The binder covered a patch of loops on a DUF2513 domain-containing protein from Bacillota, where hydrophobic side chains lie alongside arginines.

Target sequence: MKLNPDCIRDILLAVEENTGYRKELQISRALPLPEQLQKYDFETVAYHAKQCIMAGLLVKGHPFLRVEIPIADLTPAGHDFLANIRADTNWNRVKQKAKSVGSESLSILIQIASQVITSMLTQLHGF

Starting minibinder, 63 residues: SMTKKIVQKLKYAVYHIVLGEVKRLAASGRDAQGEIDATNDWHERFLDRMDQIVKEDEEAQAQ

A model of the two together, with the target as the first chain:
């Protein structure tokens, strides 16, 4: 399935809102999707949630049922990436840079998001 | 549709029943993996059937 960058950000937002102390998020075709994800079909959400887990952005929860993707939390890397892309202006810049280098892969989006923030800090502080 | 709403409520109820059974088997202290696998297999077939019912209902209404 082709990566949808906006689905990635929406998953991170949904996980941030729906996880915490002793609370996990379940992505399952047996359950309604979180509000942020209802604009996507289940197959799209499931694909992108698995991509986020494999990229180390999400903490995998306990898998009791085969039909669920259990998510316990954002990782530290997941929090950092979400912080870098939360604002639409930053996110649009990150996506434009990824497109200009010919790749919108998740690993490239993560690297560019960090570079955009680092570049802004250097310009503001003369580092 | 009424069919989709009824199916979603049934999926929700069955999800919690299946979850409770798998948790009980996992916590039993014995090797229950075969029973857990059979429960998950049944659950997936149930969900496939539910999705087919909704699909057939939507196709019938789109004629």
């Amino acid at each position: 399935m082709k990566l949808n960058p906006d689905c990635i950000r929406d998953i991170l937002l949904a996980v941030e809102e729906n996880t915490g102390y002793r609370k996990e998020l379940q992505i399952s075709r047996a359950l309604p999707l979180p509000e942020q994800l209802q604009k996507y079909d289940f197959e799209t959400v499931a694909y992108h949630a698995k991509q986020c887990i494999m990229a180390g952005l999400l903490v995998k929860g306990h898998p009791f049922l085969r039909v669920e993707i259990p998510i316990a939390d954002l990782t530290p890397a997941g929090h950092d990436f979400l912080a870098n892309i939360r604002a639409d202006t930053n996110w649009n810049r990150v996506k434009q840079k990824a497109k200009s280098v010919g790749s919108e892969s998740l690993s490239i989006l993560i690297q560019i998001a960090s570079q955009v923030i680092t570049s802004m800090l250097t310009q503001l502080h003369g580092f | 549709s009424m069919t989709k709403k009824i199916v979603q409520k049934l999926k929700y109820a069955v999800y919690h029943i299946v979850l409770g059974e798998v948790k009980r088997l996992a916590a039993s202290g014995r090797d229950a993996q075969g029973e857990i696998d059979a429960t998950n297999d049944w659950h997936e077939r149930f969900l496939d059937r539910m999705d087919q019912i909704v699909k057939e209902d939507e196709e019938a209404q789109a004629q």

One stretch of the target supplied R29, A30, L31 and P32, and another F64, L65, R66, V67 and E68. The binder's first helix lay mainly against the hydrophobic residues, while its second brought acidic side chains to the arginines. All structures and outcomes here were computed, not measured. Each round edited the best design so far, called the reference, and was judged against it.

## Round 1: L47W

There was reason to expect that L47W made binding far weaker. In the second helix, L47 had rested against the target's R29, A30 and V67. With tryptophan, the binder could not be placed reliably, perhaps because the ring was too large for that space.

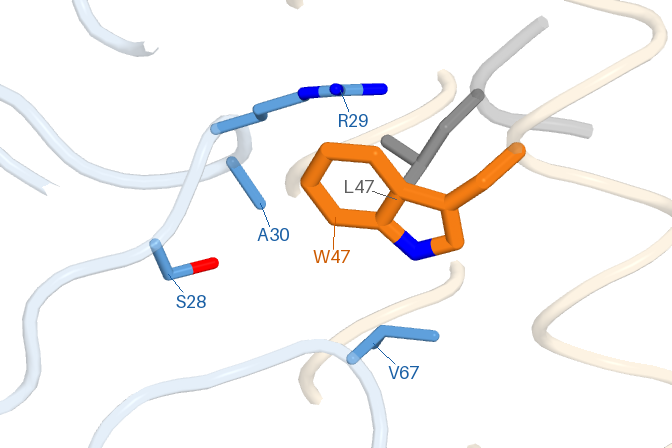
L47W beside target R29, A30 and V67, with the old side chain gray, the new one orange and the target's residues blue. Only one of the repeated predictions is pictured each time, with dashes for its possible hydrogen bonds; some don't hold up in repeat predictions, and the text doesn't count them.

## Round 2: Y12N

When Y12N was introduced, predicted binding held about steady. The first-helix tyrosine had leaned on target L31, whereas asparagine only grazed A30, L31 and P32. Small adjustments, including a new hydrogen bond from binder Q8 to the target's A30 backbone, may have compensated. The edit was not kept.

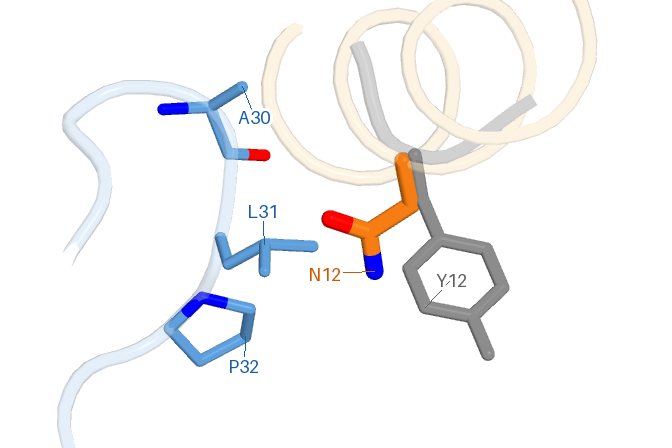
Y12N with target A30, L31 and P32.

## Round 3: D48S

The D48S variant showed reduced predicted binding. D48, in the second helix, had formed a salt bridge with target R29. The short, neutral serine scarcely reached that arginine, so losing the charge pair probably explained the decline.

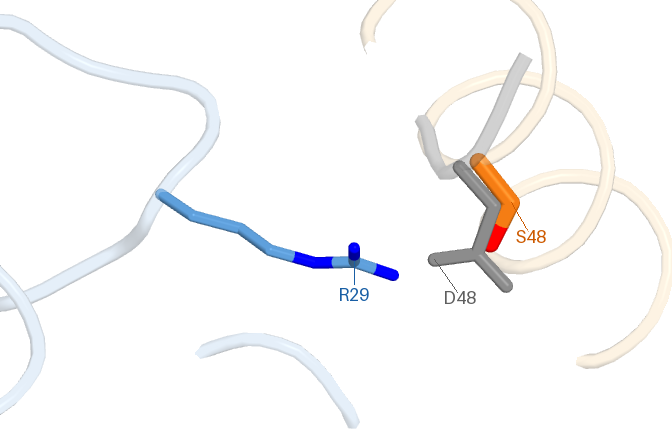
D48S with target R29.

## Round 4: L19Y

According to the prediction, L19Y made the binder worse at holding the target. Both side chains reached from the first helix to target F64 and L65, so the contacts did not explain the loss. A larger ring with a polar tip may have fitted this greasy surface less well.

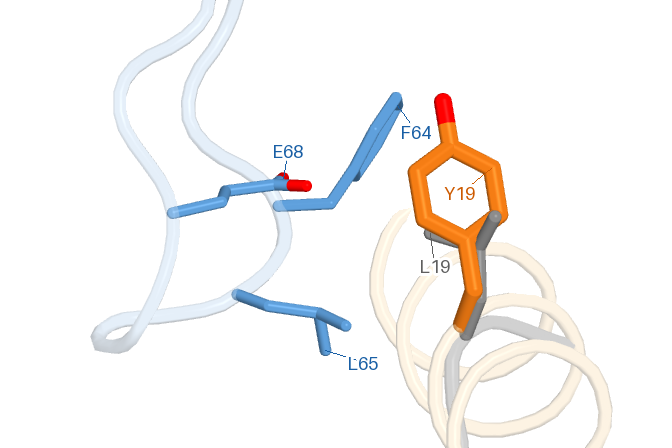
L19Y with target F64, L65 and E68.

## Round 5: K23P/E44W

K23P/E44W, placed in the reference, shifted predicted binding sharply for the worse. K23 in the first helix had touched target F64, while E44 in the second had lain against target R66 and V67, pairing with the arginine's charge. No dependable model of the complex emerged. Proline can disrupt a helix and tryptophan cannot form a salt bridge, but this round alone could not separate their effects.

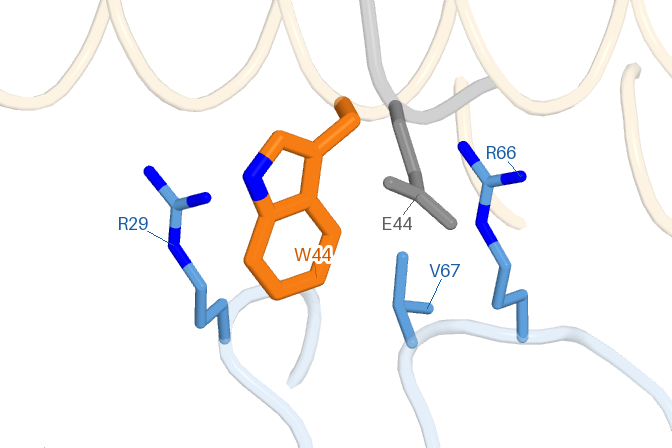
E44W with target R29, R66 and V67.

## Round 6: E44W

E44W alone was expected to weaken binding. Tryptophan lay against target R29, R66 and V67, but gave up the salt bridge to R66 and a backbone hydrogen bond to R29. Bulk apparently could not replace those polar interactions. The milder decline suggested that K23P had added to the damage in the previous round.

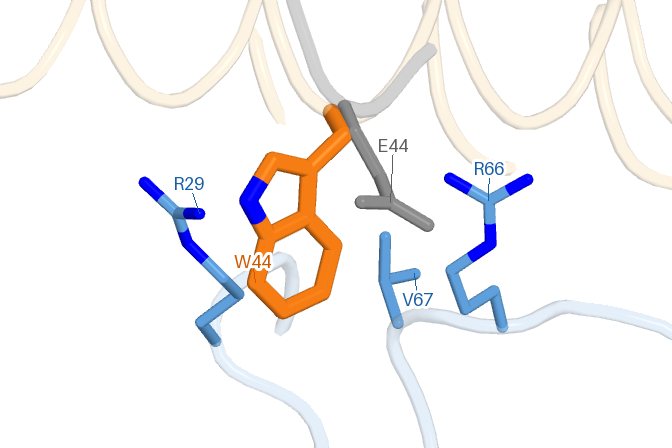
E44W beside target R29, R66 and V67.

## Round 7: Y15T

With Y15T in the first helix, modelled binding declined. Tyrosine had spanned both target stretches, touching A30, L31 and L65 and hydrogen-bonding to E68. Threonine stayed against A30 and L31 and bonded to the A30 backbone, but no longer reached L65 or E68. Binder V22 also left target L65. The long reach of the ring seemed to matter.

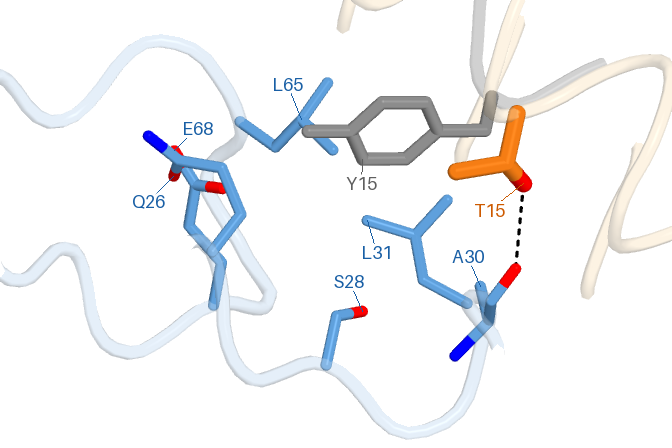
Y15T with target A30, L31, L65 and E68.

## Round 8: N40E/H43F

The N40E/H43F variant showed improved predicted binding and replaced the starting design as the reference. In the second helix, E40 preserved asparagine's contact with target R66, including the hydrogen bond to its backbone, and also reached L65. Where H43 had only skimmed target A30, L65 and V67, phenylalanine settled against them, a plausible match for that nonpolar surface.

Elsewhere, binder Q8 gained a hydrogen bond to the target's A30 backbone, and binder K23 left target F64. Neither edit was tried alone, so neither could take the credit.

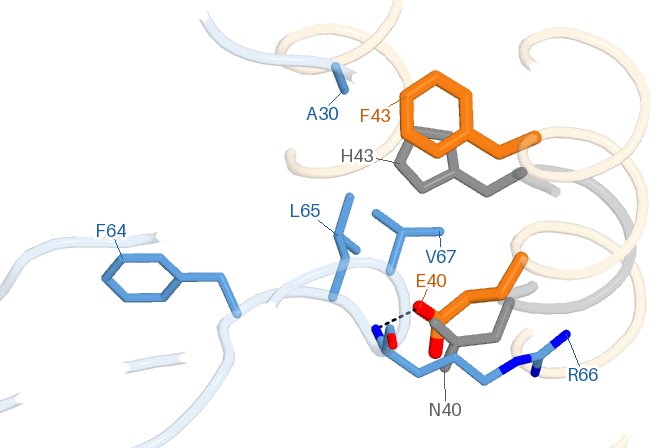
N40E/H43F with target A30, L65, R66 and V67.

## Round 9: E44Q

E44Q was predicted to loosen the binder's hold. Glutamine, similar in size but neutral, traded the salt bridge with target R66 for hydrogen bonds to R29 and the L65 backbone. Binder E40 now paired with R66 but lost its bond to that residue's backbone, and binder Y15 let go of target E68. As with tryptophan, the missing charge was a likely cause.

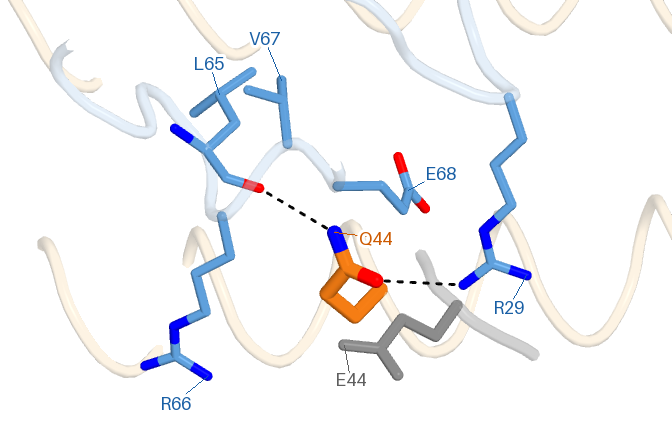
E44Q with target R29, L65, R66, V67 and E68.

## Round 10: Y12T

Placed in the reference, Y12T shifted predicted binding favorably, and it was carried forward with N40E/H43F. Tyrosine had rested on target L31 and P32, while threonine only brushed these and A30. Binder K23 regained target F64. Asparagine had made similarly light contact without helping the earlier reference, so neither smaller size nor the local contacts fully explained the gain.

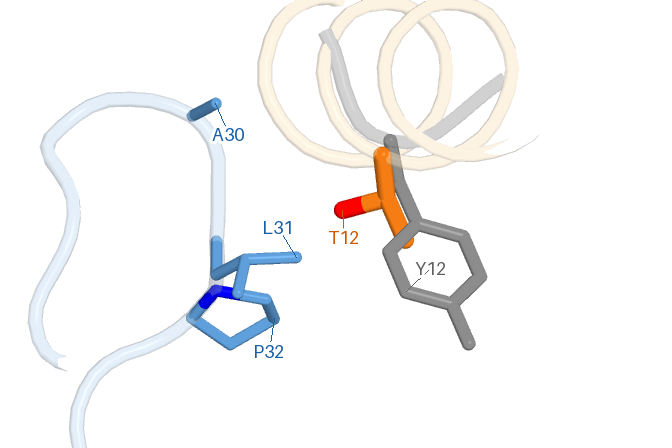
Y12T with target A30, L31 and P32.

## Round 11: L47F

There was reason to expect that L47F weakened binding greatly. Leucine had fitted against target R29, A30 and V67, but phenylalanine left no trustworthy binding arrangement. Since both residues are hydrophobic, size or shape was the likelier problem, as with tryptophan.

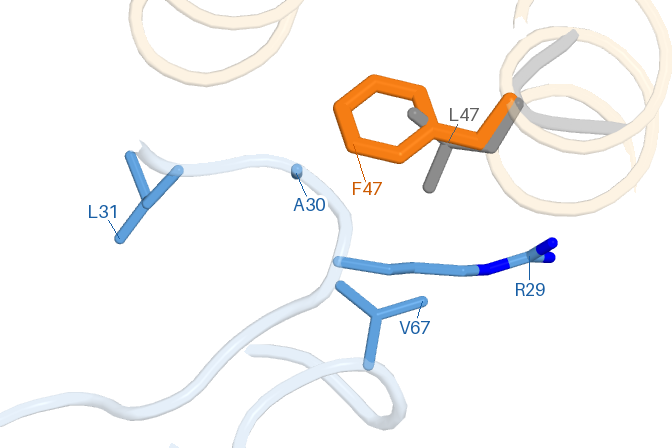
L47F laid onto the earlier design's pose, with target R29, A30 and V67.

## Round 12: E44A

When E44A was introduced, computed binding declined. Alanine retained the backbone hydrogen bond to target R29, but lost the salt bridge with R66 and the contact with V67. Large, similar-sized and small neutral replacements had now all fared worse, which pointed to a need for glutamate's charge.

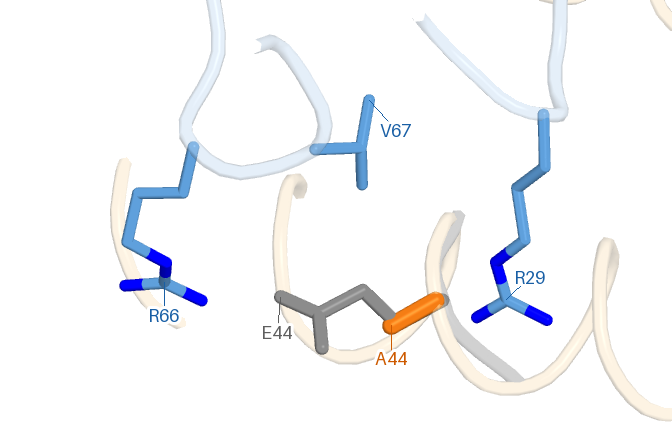
E44A with target R29, R66 and V67.

## Round 13: E40K

The E40K variant showed greatly reduced predicted binding. E40 had lain along target L65 and R66 and hydrogen-bonded to the R66 backbone; with lysine, the binder's placement became uncertain. Unlike asparagine and glutamate, lysine has no side-chain oxygen to accept such a bond, and its positive charge may also have repelled the arginine.

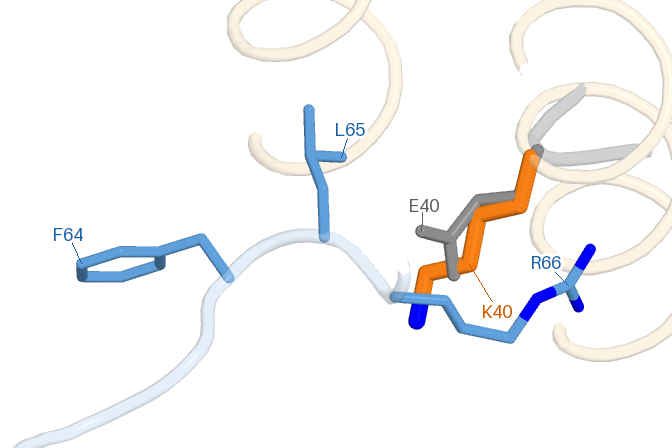
E40K laid onto the earlier design's pose, with target F64, L65 and R66.

## Round 14: L47Y

According to the prediction, L47Y left the binder far worse at holding the target. Leucine's fit against target R29, A30 and V67 gave way to a complex too uncertain to interpret. Tyrosine thus behaved like the other aromatics, suggesting that the ring mattered more than its hydroxyl.

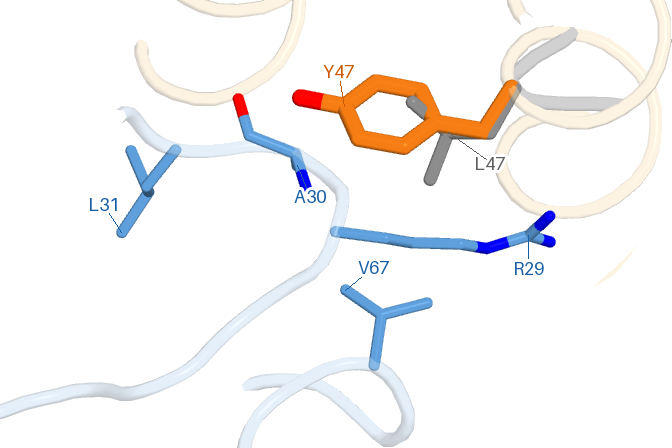
L47Y laid onto the earlier design's pose, with target R29, A30 and V67.

## Round 15: Q8K

Putting Q8K into the reference shifted modelled binding unfavorably. Early in the first helix, glutamine had hydrogen-bonded to the target's A30 backbone and touched P32. Lysine found no lasting partner, and binder K23 slipped off target F64. The neutral amide seemed better suited to this uncharged piece of loop.

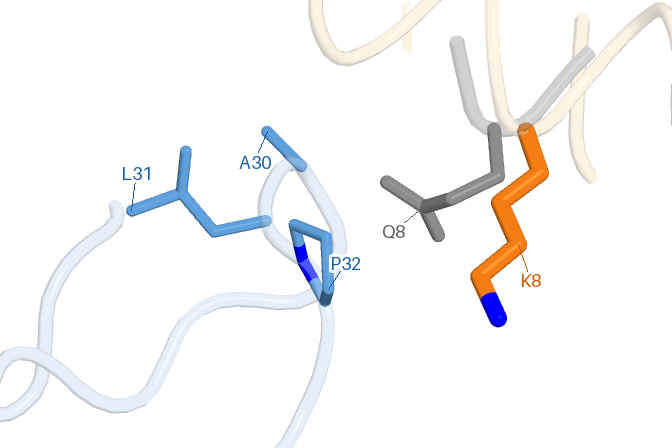
Q8K with target A30, L31 and P32.

## Round 16: D48E

D48E was expected to make binding weaker. Glutamate kept the negative charge, yet lost aspartate's salt bridge with target R29 and made no consistent contact in its place. Together with D48S, this suggested that the position needed both the charge and aspartate's particular reach.

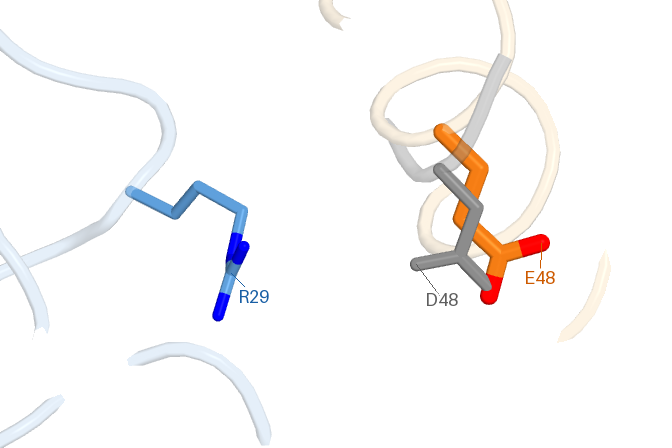
D48E with target R29.

## The final design and its interface

The best design carried Y12T/N40E/H43F and was predicted to bind far better than the start.

Final sequence: SMTKKIVQKLKTAVYHIVLGEVKRLAASGRDAQGEIDATEDWFERFLDRMDQIVKEDEEAQAQ

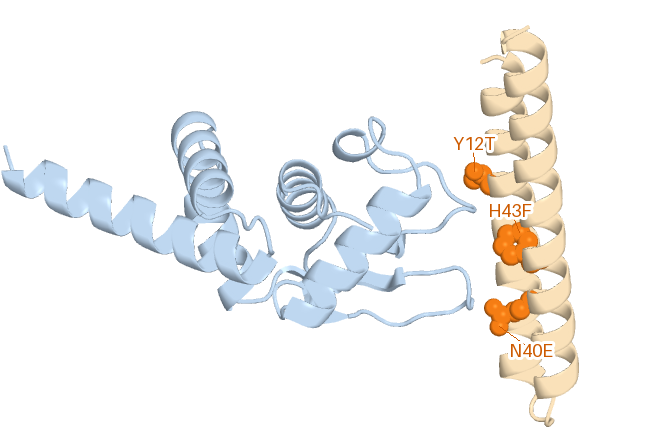
The whole final complex, with the target pale blue, the binder pale orange and the side chains that differ from the start as orange spheres.

The predictions favored a binder that covered the target's A30, L31, F64, L65 and V67 with well-fitted, largely nonpolar side chains. On the first helix, that meant tyrosine at 15, which also reached target E68, and leucine at 19, with V18, V22 and K23 alongside. Glutamine at 8 offered an amide to the target backbone, and threonine was preferred at 12. On the second helix, it meant leucine at 47 and, judged only as a pair, phenylalanine at 43 with glutamate at 40.

They also favored acidic side chains facing the target's arginines: glutamate at 44 for R66 and aspartate at 48 for R29. Binder D37 and D41 paired with R66 too, and binder D51 with R29, though none of these was varied. The changes to avoid most, by these predictions, were an aromatic ring at 47, lysine at 40 and probably proline at 23. Neutralizing 44, altering the charge or length of 48, shortening 15, or placing tyrosine at 19 or lysine at 8 carried smaller but clear predicted costs.